The binder, a nanobody, covered a largely hydrophobic surface formed by two helices of a HicA-family addiction module toxin from Fibrobacter, along with the more polar loops and strands beside them. All structures and binding outcomes here were computed, and none came from measurement.

Target: MIYISADKRINDFCNALIRSGRWNYYRGGKHSILKHKAPTSRKALVVAITPSNGNTFKVLEREYNHYIRAFLIQTGVIIA

Starting nanobody: QVQLVESGGGSVQAGGSLRLSCAASGVTSSDYAMGWFRQAPGKQREFVAAILVLIGNTYYADSVKGRFTITRDNAKNTMYLQMDSLKPEDTAVYYCNALILLPGDGYAQYWGQGTQVTVSS

Folding the sequences together gives this model.
């Protein structure tokens, strides 16, 4: 388990993605980045290390949901 | 290796309820989706519902919205489909499905053997 954020929800969420084997973690000064491992994917999730308000986790969830929904449509699992 | 085992199918009168279960084994990741598809005799297989394992977001076909509910028990690695207000047109073989994202640019889909749901008038 990697320490990413003081917010436990953000920490647990990001570690779950890293443990999936599909995301690489890159640490920065004020933000960290989770990049999808697929060579053709440009999907990245930007994570505030020190959240400035209560909506930081909701933004992260929304970005992930948007990414995965597009993939589910592309593969035909769901219909747009 | 991934295995999906469905249960909970059966016969019920219109307006009744059933709950389907799909137990997954061999999956080591939360970055995937699980769902249900169905196929009635003489029809193409159609999407019913899906759930994202990591965040719990759900998706439904328009024909089942408000009547069906997909949930997941993380401790048991089991997905459920609660089917309420069933109609004769819900009669089909229901298949559990998992979409596993591979590290590269690919994915794998896994299917259960199917469970029959029959709704009588």
């Amino acid at each position: 388990m990697i320490y990413i954020s003081a917010d436990k929800r953000i920490n647990d969420f990001c570690n779950a993605l890293i443990r999936s084997g599909r995301w690489n973690y890159y640490r920065g000064g004020k933000h960290s980045i989770l990049k999808h491992k697929a060579p053709t994917s440009r999907k990245a999730l930007v994570v505030a290390i020190t959240p400035s308000n209560g909506n930081t986790f909701k933004v992260l969830e929304r970005e992930y949901n948007h990414y995965i929904r597009a993939f589910l449509i592309q593969t035909g699992v769901i219909i747009a | 290796q991934v295995q999906l085992v469905e249960s909970g199918g059966g016969s019920v009168q219109a307006g009744g309820s059933l709950r389907l279960s799909c137990a997954a084994s061999g999956v080591t990741s939360s970055d995937y989706a699980m769902g249900w598809f169905r196929q009635a005799p003489g029809k193409q297989r159609e999407f019913v519902a899906a759930i994202l394992v990591l965040i719990g977001n759900t998706y439904y076909a328009d024909s089942v919205k408000g009547r069906f509910t997909i949930t997941r028990d993380n401790a048991k690695n089991t997905m459920y489909l609660q089917m309420d207000s069933l109609k004769p047109e819900d009669t089909a073989v229901y298949y559990c499905n998992a979409l596993i994202l591979l590290p590269g640019d690919g994915y794998a889909q896994y299917w259960g053997q199917g469970t029959q749901v029959t709704v009588s008038s």

Numbering runs sequentially along each chain, not by an antibody scheme. At the start, the binder's CDR1 lay near target S20, R22 and W23, CDR2 reached from target F13 to I78, and CDR3 sat around target F71. Each mutant was made from the best design so far, and its mutations were carried forward only where stated.

## L54F

Binder L54, in CDR2, rested against target F13, L17 and Y64. The predicted outcome of L54F for engagement of the target was a loss. The mutant could not be placed reliably, so its contacts were unknown. A rigid phenyl ring may have been too bulky for a patch already flanked by two aromatic residues.

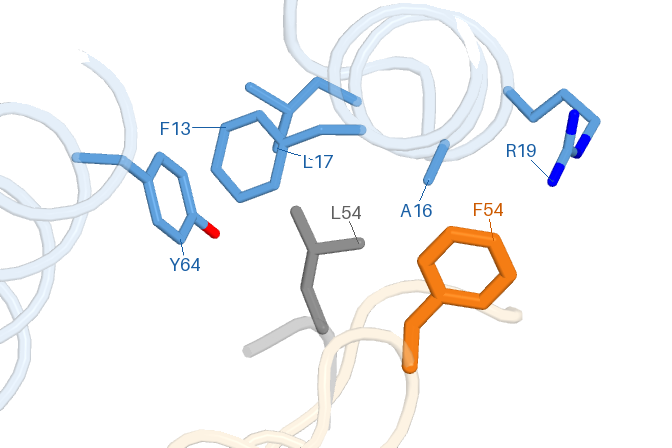
L54F beside target F13, L17 and Y64, with the old side chain gray, the new one orange and the target's residues blue. The close-ups each come from a single predicted structure, whose polar contacts are dashed; a bond that most other predictions lack is treated as absent in the text.

## L54Y + L101I

The same leucine became tyrosine, and isoleucine replaced CDR3's L101, which touched target R22, I68 and F71 and hydrogen-bonded to R22 through its backbone. Modelling suggested that the pair greatly hindered recognition of the target. No dependable complex emerged. A second aromatic at position 54 plausibly crowded the site again, although branching near the backbone at 101 could have contributed.

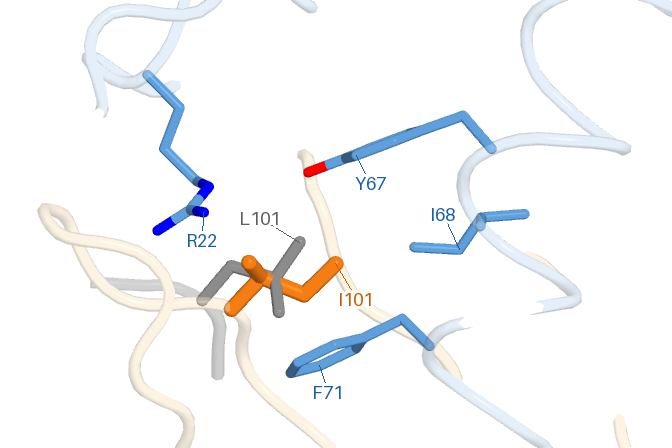
L101I among target R22, Y67, I68 and F71.

## Y59M + L102A + P103G

In CDR2, Y59 hydrogen-bonded to target N65 and lay against R69, L72 and I78, while CDR3's L102 and P103 only grazed the target. Carrying these mutations, the binder was predicted to interact far more weakly than the best design so far. Its position was left uncertain. Methionine lacks tyrosine's ring and hydroxyl, and trading proline for glycine may also have loosened CDR3.

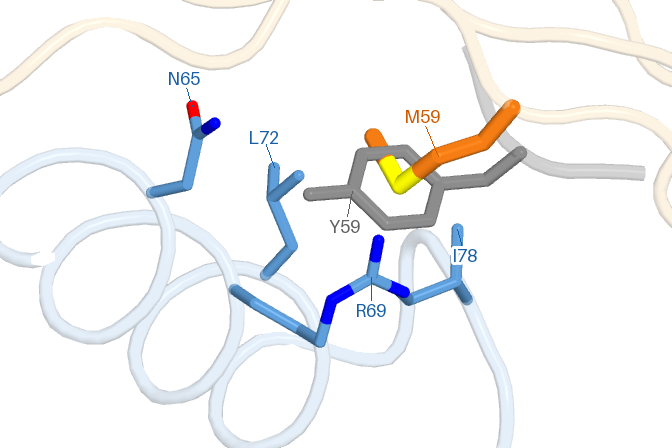
Y59M with target N65, R69, L72 and I78.

## I55T

Binder I55, in CDR2, contacted target F13, Y64 and N65. Predicted affinity improved with I55T, and the mutation was kept. Threonine preserved those contacts and added a hydrogen bond to target N65, while binder N57 and Y59 lost theirs to that residue. A small branched side chain with a hydroxyl probably suited this boundary between aromatic and polar surface.

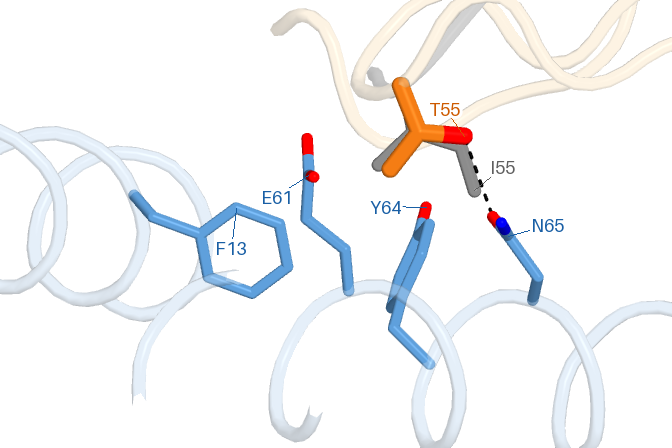
I55T beside target F13, E61, Y64 and N65.

## S29N + Y59Q + D105Y

CDR1's S29 touched target S20, binder Y59 covered target R69, L72 and I78, and CDR3's D105 skimmed the target loop from A38 to T40. The mutations rendered the modelled binder much less potent at binding. N29 and Q59 made hydrogen bonds to target R22 and R69 respectively, but Q59 lost L72 and I78, and Y105 made only faint contacts. Lost hydrophobic coverage was one possible cause.

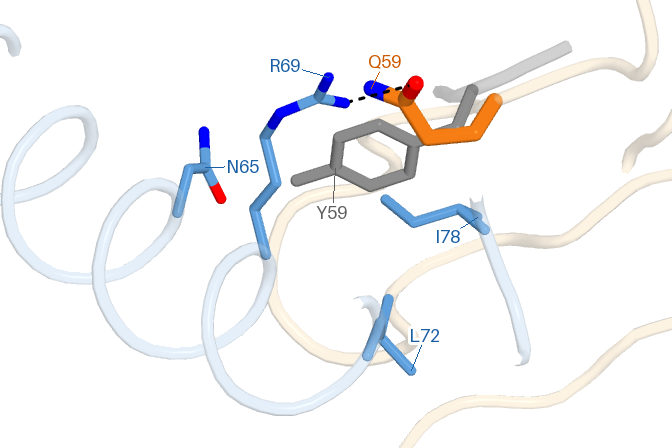
Y59Q with target N65, R69, L72 and I78.

## A33V + L52I + A108P

A33 in CDR1 scarcely reached target L72, L52 in CDR2 met target N65 and I68, and A108 in CDR3 had no lasting contact. The computed verdict was a probable improvement, and all three were carried forward. V33 now pressed against target L72, and I52 added target Y64. The branched side chains may have filled the interface more snugly, and P108, still out of contact, may have stiffened CDR3, but their contributions could not be separated.

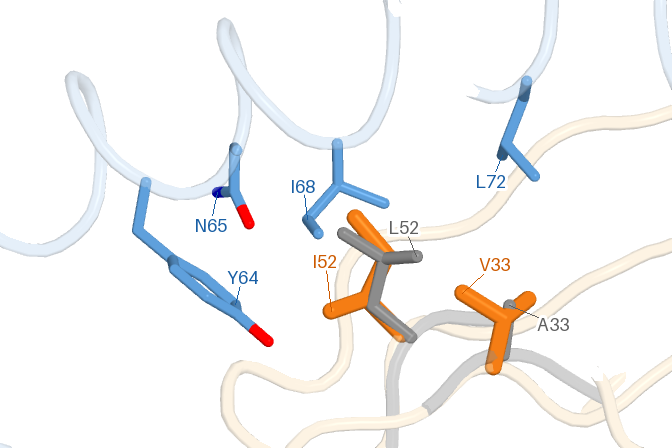
L52I and A33V against target Y64, N65, I68 and L72.

## G104L

Binder G104, in CDR3, lightly brushed target A38 and P39. The predicted outcome of G104L for target engagement was essentially no change, so glycine stayed. Leucine settled against target A38 and T40, while binder L101 lost contact with target Y67. The gain at this edge may simply have been offset by the loss nearby.

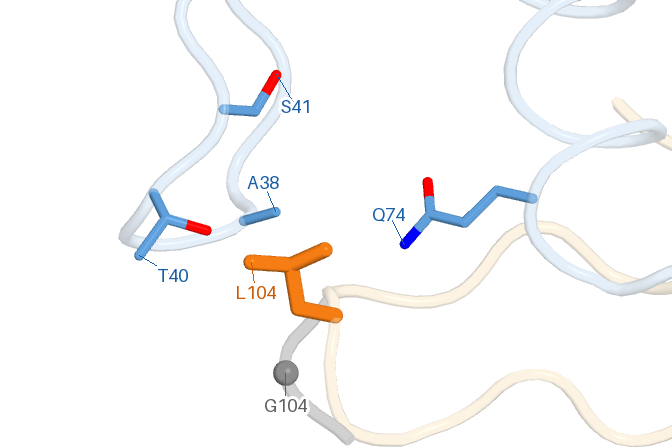
G104L near target A38, T40, S41 and Q74, with the old binder overlaid on the new pose.

## Y107R

CDR3's Y107 leaned on target F71. Modelling suggested that Y107R had little effect on recognition, and it was not retained. Arginine lay against target F71 and T75 and hydrogen-bonded to the T75 backbone, while binder L101 again lost target Y67. Arginine's long aliphatic stem probably stood in for the ring.

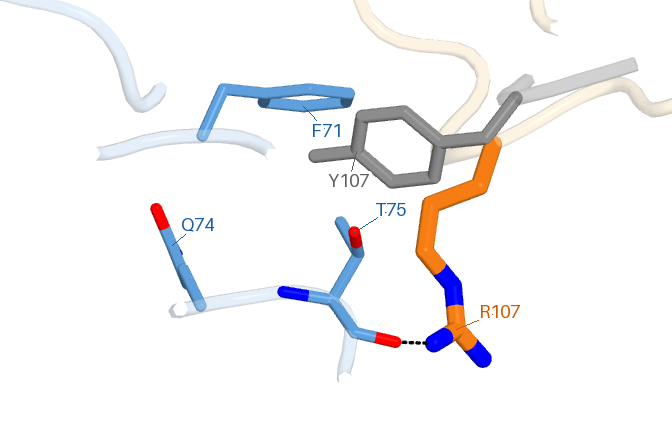
Y107R beside target F71, Q74 and T75.

## D31P + I52F + I100R

CDR1's D31 formed a salt bridge with target R22 and hydrogen bonds to S20, W23 and Y64. Binder I52 contacted target Y64, N65 and I68, and CDR3's I100 grazed R22. With these mutations, the predicted interaction was far weaker than that of the best design so far. No reliable arrangement was found. Proline cannot supply aspartate's bonds, phenylalanine may have crowded the helix, and arginine may have repelled target R22.

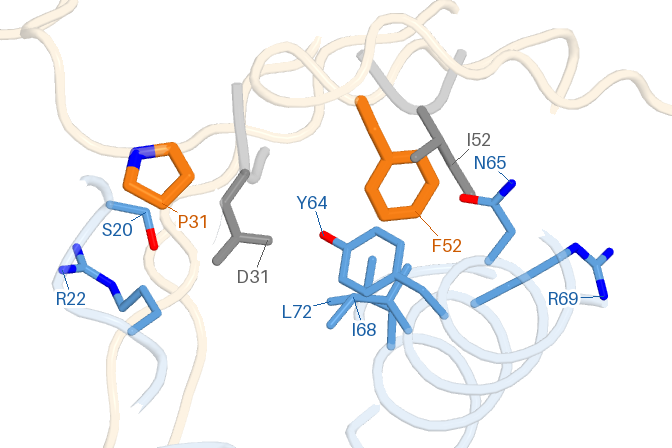
D31P and I52F with target S20, R22, Y64, N65 and I68.

## S30D + N57I

S30 in CDR1 made marginal contact with target Y64, and N57 in CDR2 rested on target N65. Expected affinity showed no real departure from the best design so far, and neither mutation was kept. Both new residues made the same contacts as the old, and binder S29 gained a hydrogen bond to the target A16 backbone. Both positions appeared tolerant, unless opposing effects cancelled.

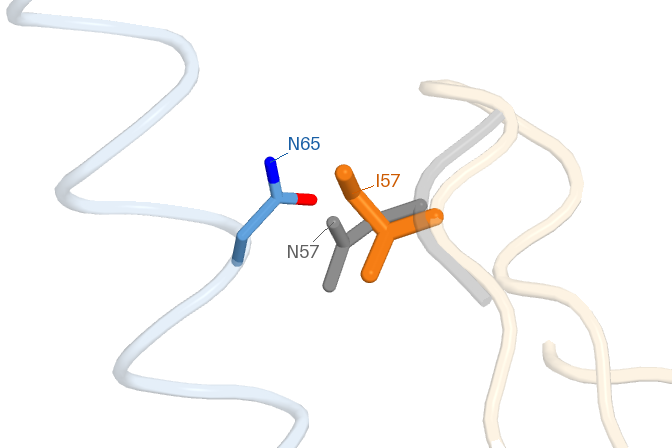
N57I next to target N65.

## L99I + G104D

Within CDR3, L99 lay on target F71, and G104 hovered near target A38 and P39. The pair rendered the binder more potent in the prediction, and both were carried forward. I99 still met F71 and D104 hardly reached P39, so their own contacts did not explain the gain. The loop may have resettled, since binder L101 gained contact with target H36 and a backbone hydrogen bond to it. Binder D31 also left target S20 and nestled against W23.

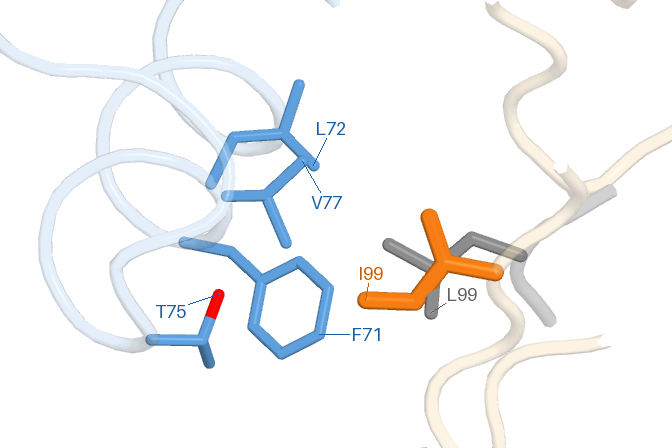
L99I among target F71, L72, T75 and V77.

## S29R + L102V + P103M

Binder S29 touched target S20 and hydrogen-bonded to R22, binder L102 made only glancing contacts, and binder P103 sat against target R22 and K37. The modelled result was a probable impairment. R29 bonded to the target backbone at R19 and S20, V102 met R22, and M103 shifted to H36 and A38. However, binder I52 lost target Y64 and binder I99 lost target F71, suggesting that peripheral contacts came at the expense of central ones.

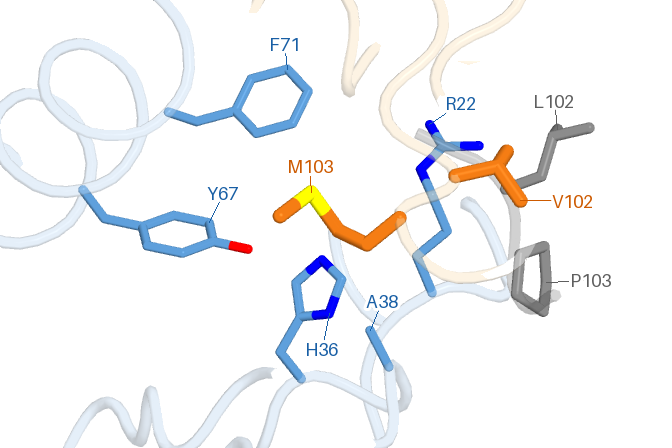
P103M and L102V near target R22, H36 and A38, with the old binder overlaid on the new pose.

## S29L + T55I + Q109V

Binder S29 and T55 hydrogen-bonded to target R22 and N65 respectively, and CDR3's Q109 just reached target V77. The computed outcome for engagement was a large loss. L29 and I55 kept their packing but not those bonds, although binder N57 and Y59 regained theirs to N65. V109 made no stable contact. Losing two hydroxyls was a plausible cause, consistent with the earlier preference for threonine at 55.

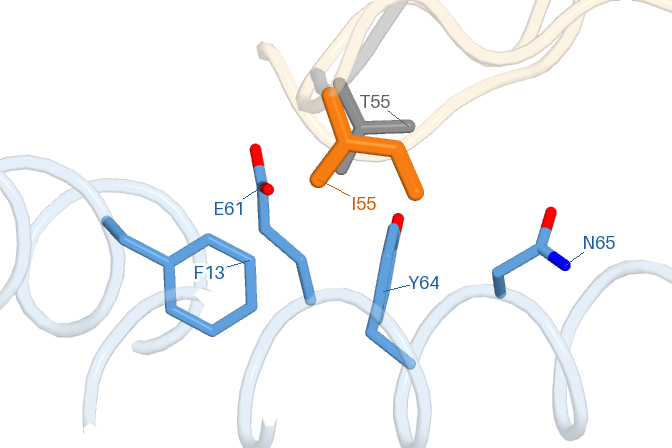
T55I beside target F13, E61, Y64 and N65.

## I100A + D104T + D105R

In CDR3, I100 now rested on target R22, D104 skimmed target P39, and D105 lay along target A38 to T40, hydrogen-bonding to the side chain and backbone of T40. Modelling suggested that this mutant recognized the target far less well. A100 nearly lost R22, and neither T104 nor R105 held a contact. Losing the T40 bonds probably mattered, though that change was not tested alone.

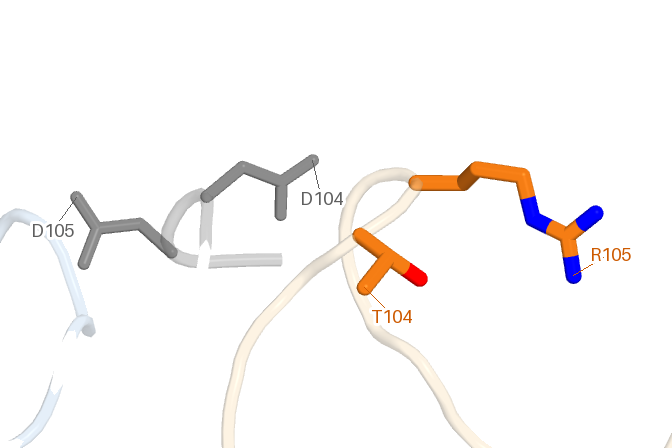
D105R and D104T, with the old binder overlaid on the new pose and no target residue close enough to be drawn.

## S29R + D31Q + P103S

Binder S29, D31 and P103 all engaged target R22, through a hydrogen bond, a salt bridge and packing respectively. Carrying the three mutations, the binder formed a much weaker predicted interaction. Q31 kept hydrogen bonds to target W23 and Y64 but lost the salt bridge, while R29 and S103 only brushed the surface. All three positions had let go of R22, which likely contributed.

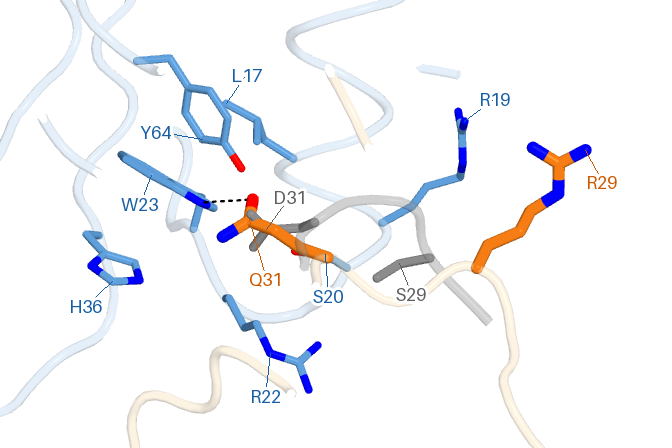
D31Q and S29R with target R19, S20, R22, W23 and Y64.

## D31N

Besides its salt bridge and backbone hydrogen bond to target R22, binder D31 touched L17 and bonded to W23 and Y64. Predicted affinity declined sharply with D31N. Asparagine touched target S20 and retained only the bond to Y64, and binder S29 also lost its bond to R22. Because the two side chains are nearly the same size, this single mutation pointed to the carboxylate as the important feature.

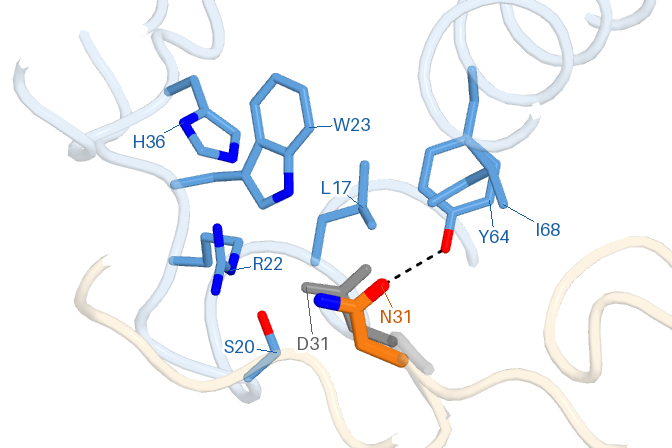
D31N among target S20, R22, W23 and Y64.

## D31E

Binder D31, with the same links to target R22, W23 and Y64, was lengthened by one methylene. D31E left the modelled binder about as potent as before, and aspartate stayed. Glutamate preserved the salt bridge and both side-chain hydrogen bonds and added one to target S20, while binder S30 gained contacts as S29 lost them. Charge apparently mattered more here than length.

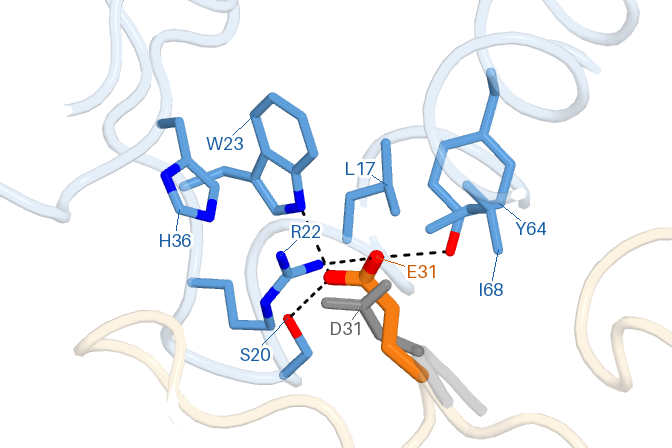
D31E among target S20, R22, W23 and Y64.

## I100V + D104Y

Binder I100 lay against target R22, and binder D104 was at the fringe of target P39. The prediction for this pair was a probable impairment. V100 still touched R22 and Y104 only grazed A38 and P39, so local contacts explained little. Elsewhere, binder D31, F37 and I99 lost packing against target W23, V77 and F71 respectively, hinting at a wider shift in fit.

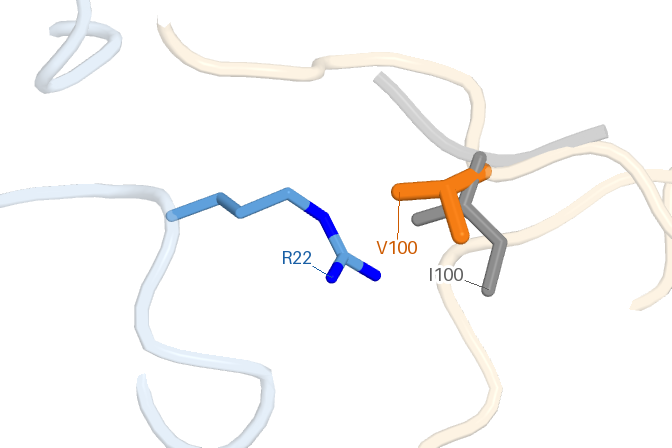
I100V next to target R22.

## The resulting design and the target's preferences

The best design overall carried A33V + L52I + I55T + L99I + G104D + A108P. It was predicted to bind far better than the starting nanobody, with moderate confidence in its interface.

Final nanobody: QVQLVESGGGSVQAGGSLRLSCAASGVTSSDYVMGWFRQAPGKQREFVAAIIVLTGNTYYADSVKGRFTITRDNAKNTMYLQMDSLKPEDTAVYYCNAIILLPDDGYPQYWGQGTQVTVSS

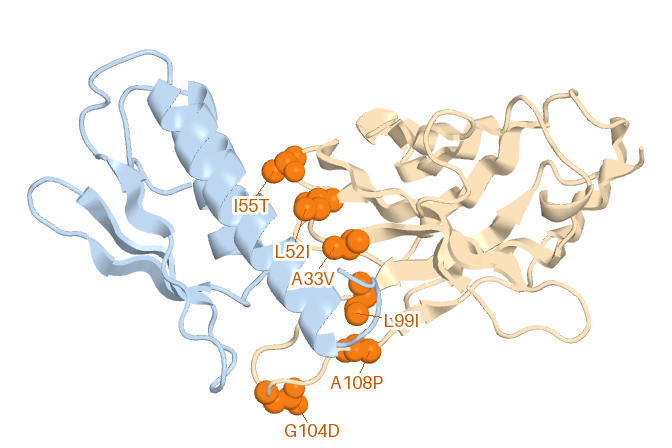
The whole final complex, with the target pale blue, the binder pale orange and the side chains that differ from the start as orange spheres.

The predictions favored an acidic residue at binder position 31, either aspartate or glutamate, to pair with target R22 and accept hydrogen bonds from W23 and Y64. Single mutations also supported leucine over phenylalanine at 54, against target F13, L17 and Y64, and threonine over isoleucine at 55, beside target N65. Position 107 accepted tyrosine or arginine against target F71.

Less directly, combined mutations favored branched aliphatic residues at binder positions 33, 52 and 99, along the target helix from Y64 to L72. They also favored tyrosine at 59 against target R69, serine at 29 near target R22, and aspartate at 105 on target T40, in a CDR3 that kept I100, L101 and P103 against the target. The predictions argued most clearly against neutralizing position 31 or placing an aromatic ring at 54, and they did not consistently reward extra contacts at the rim.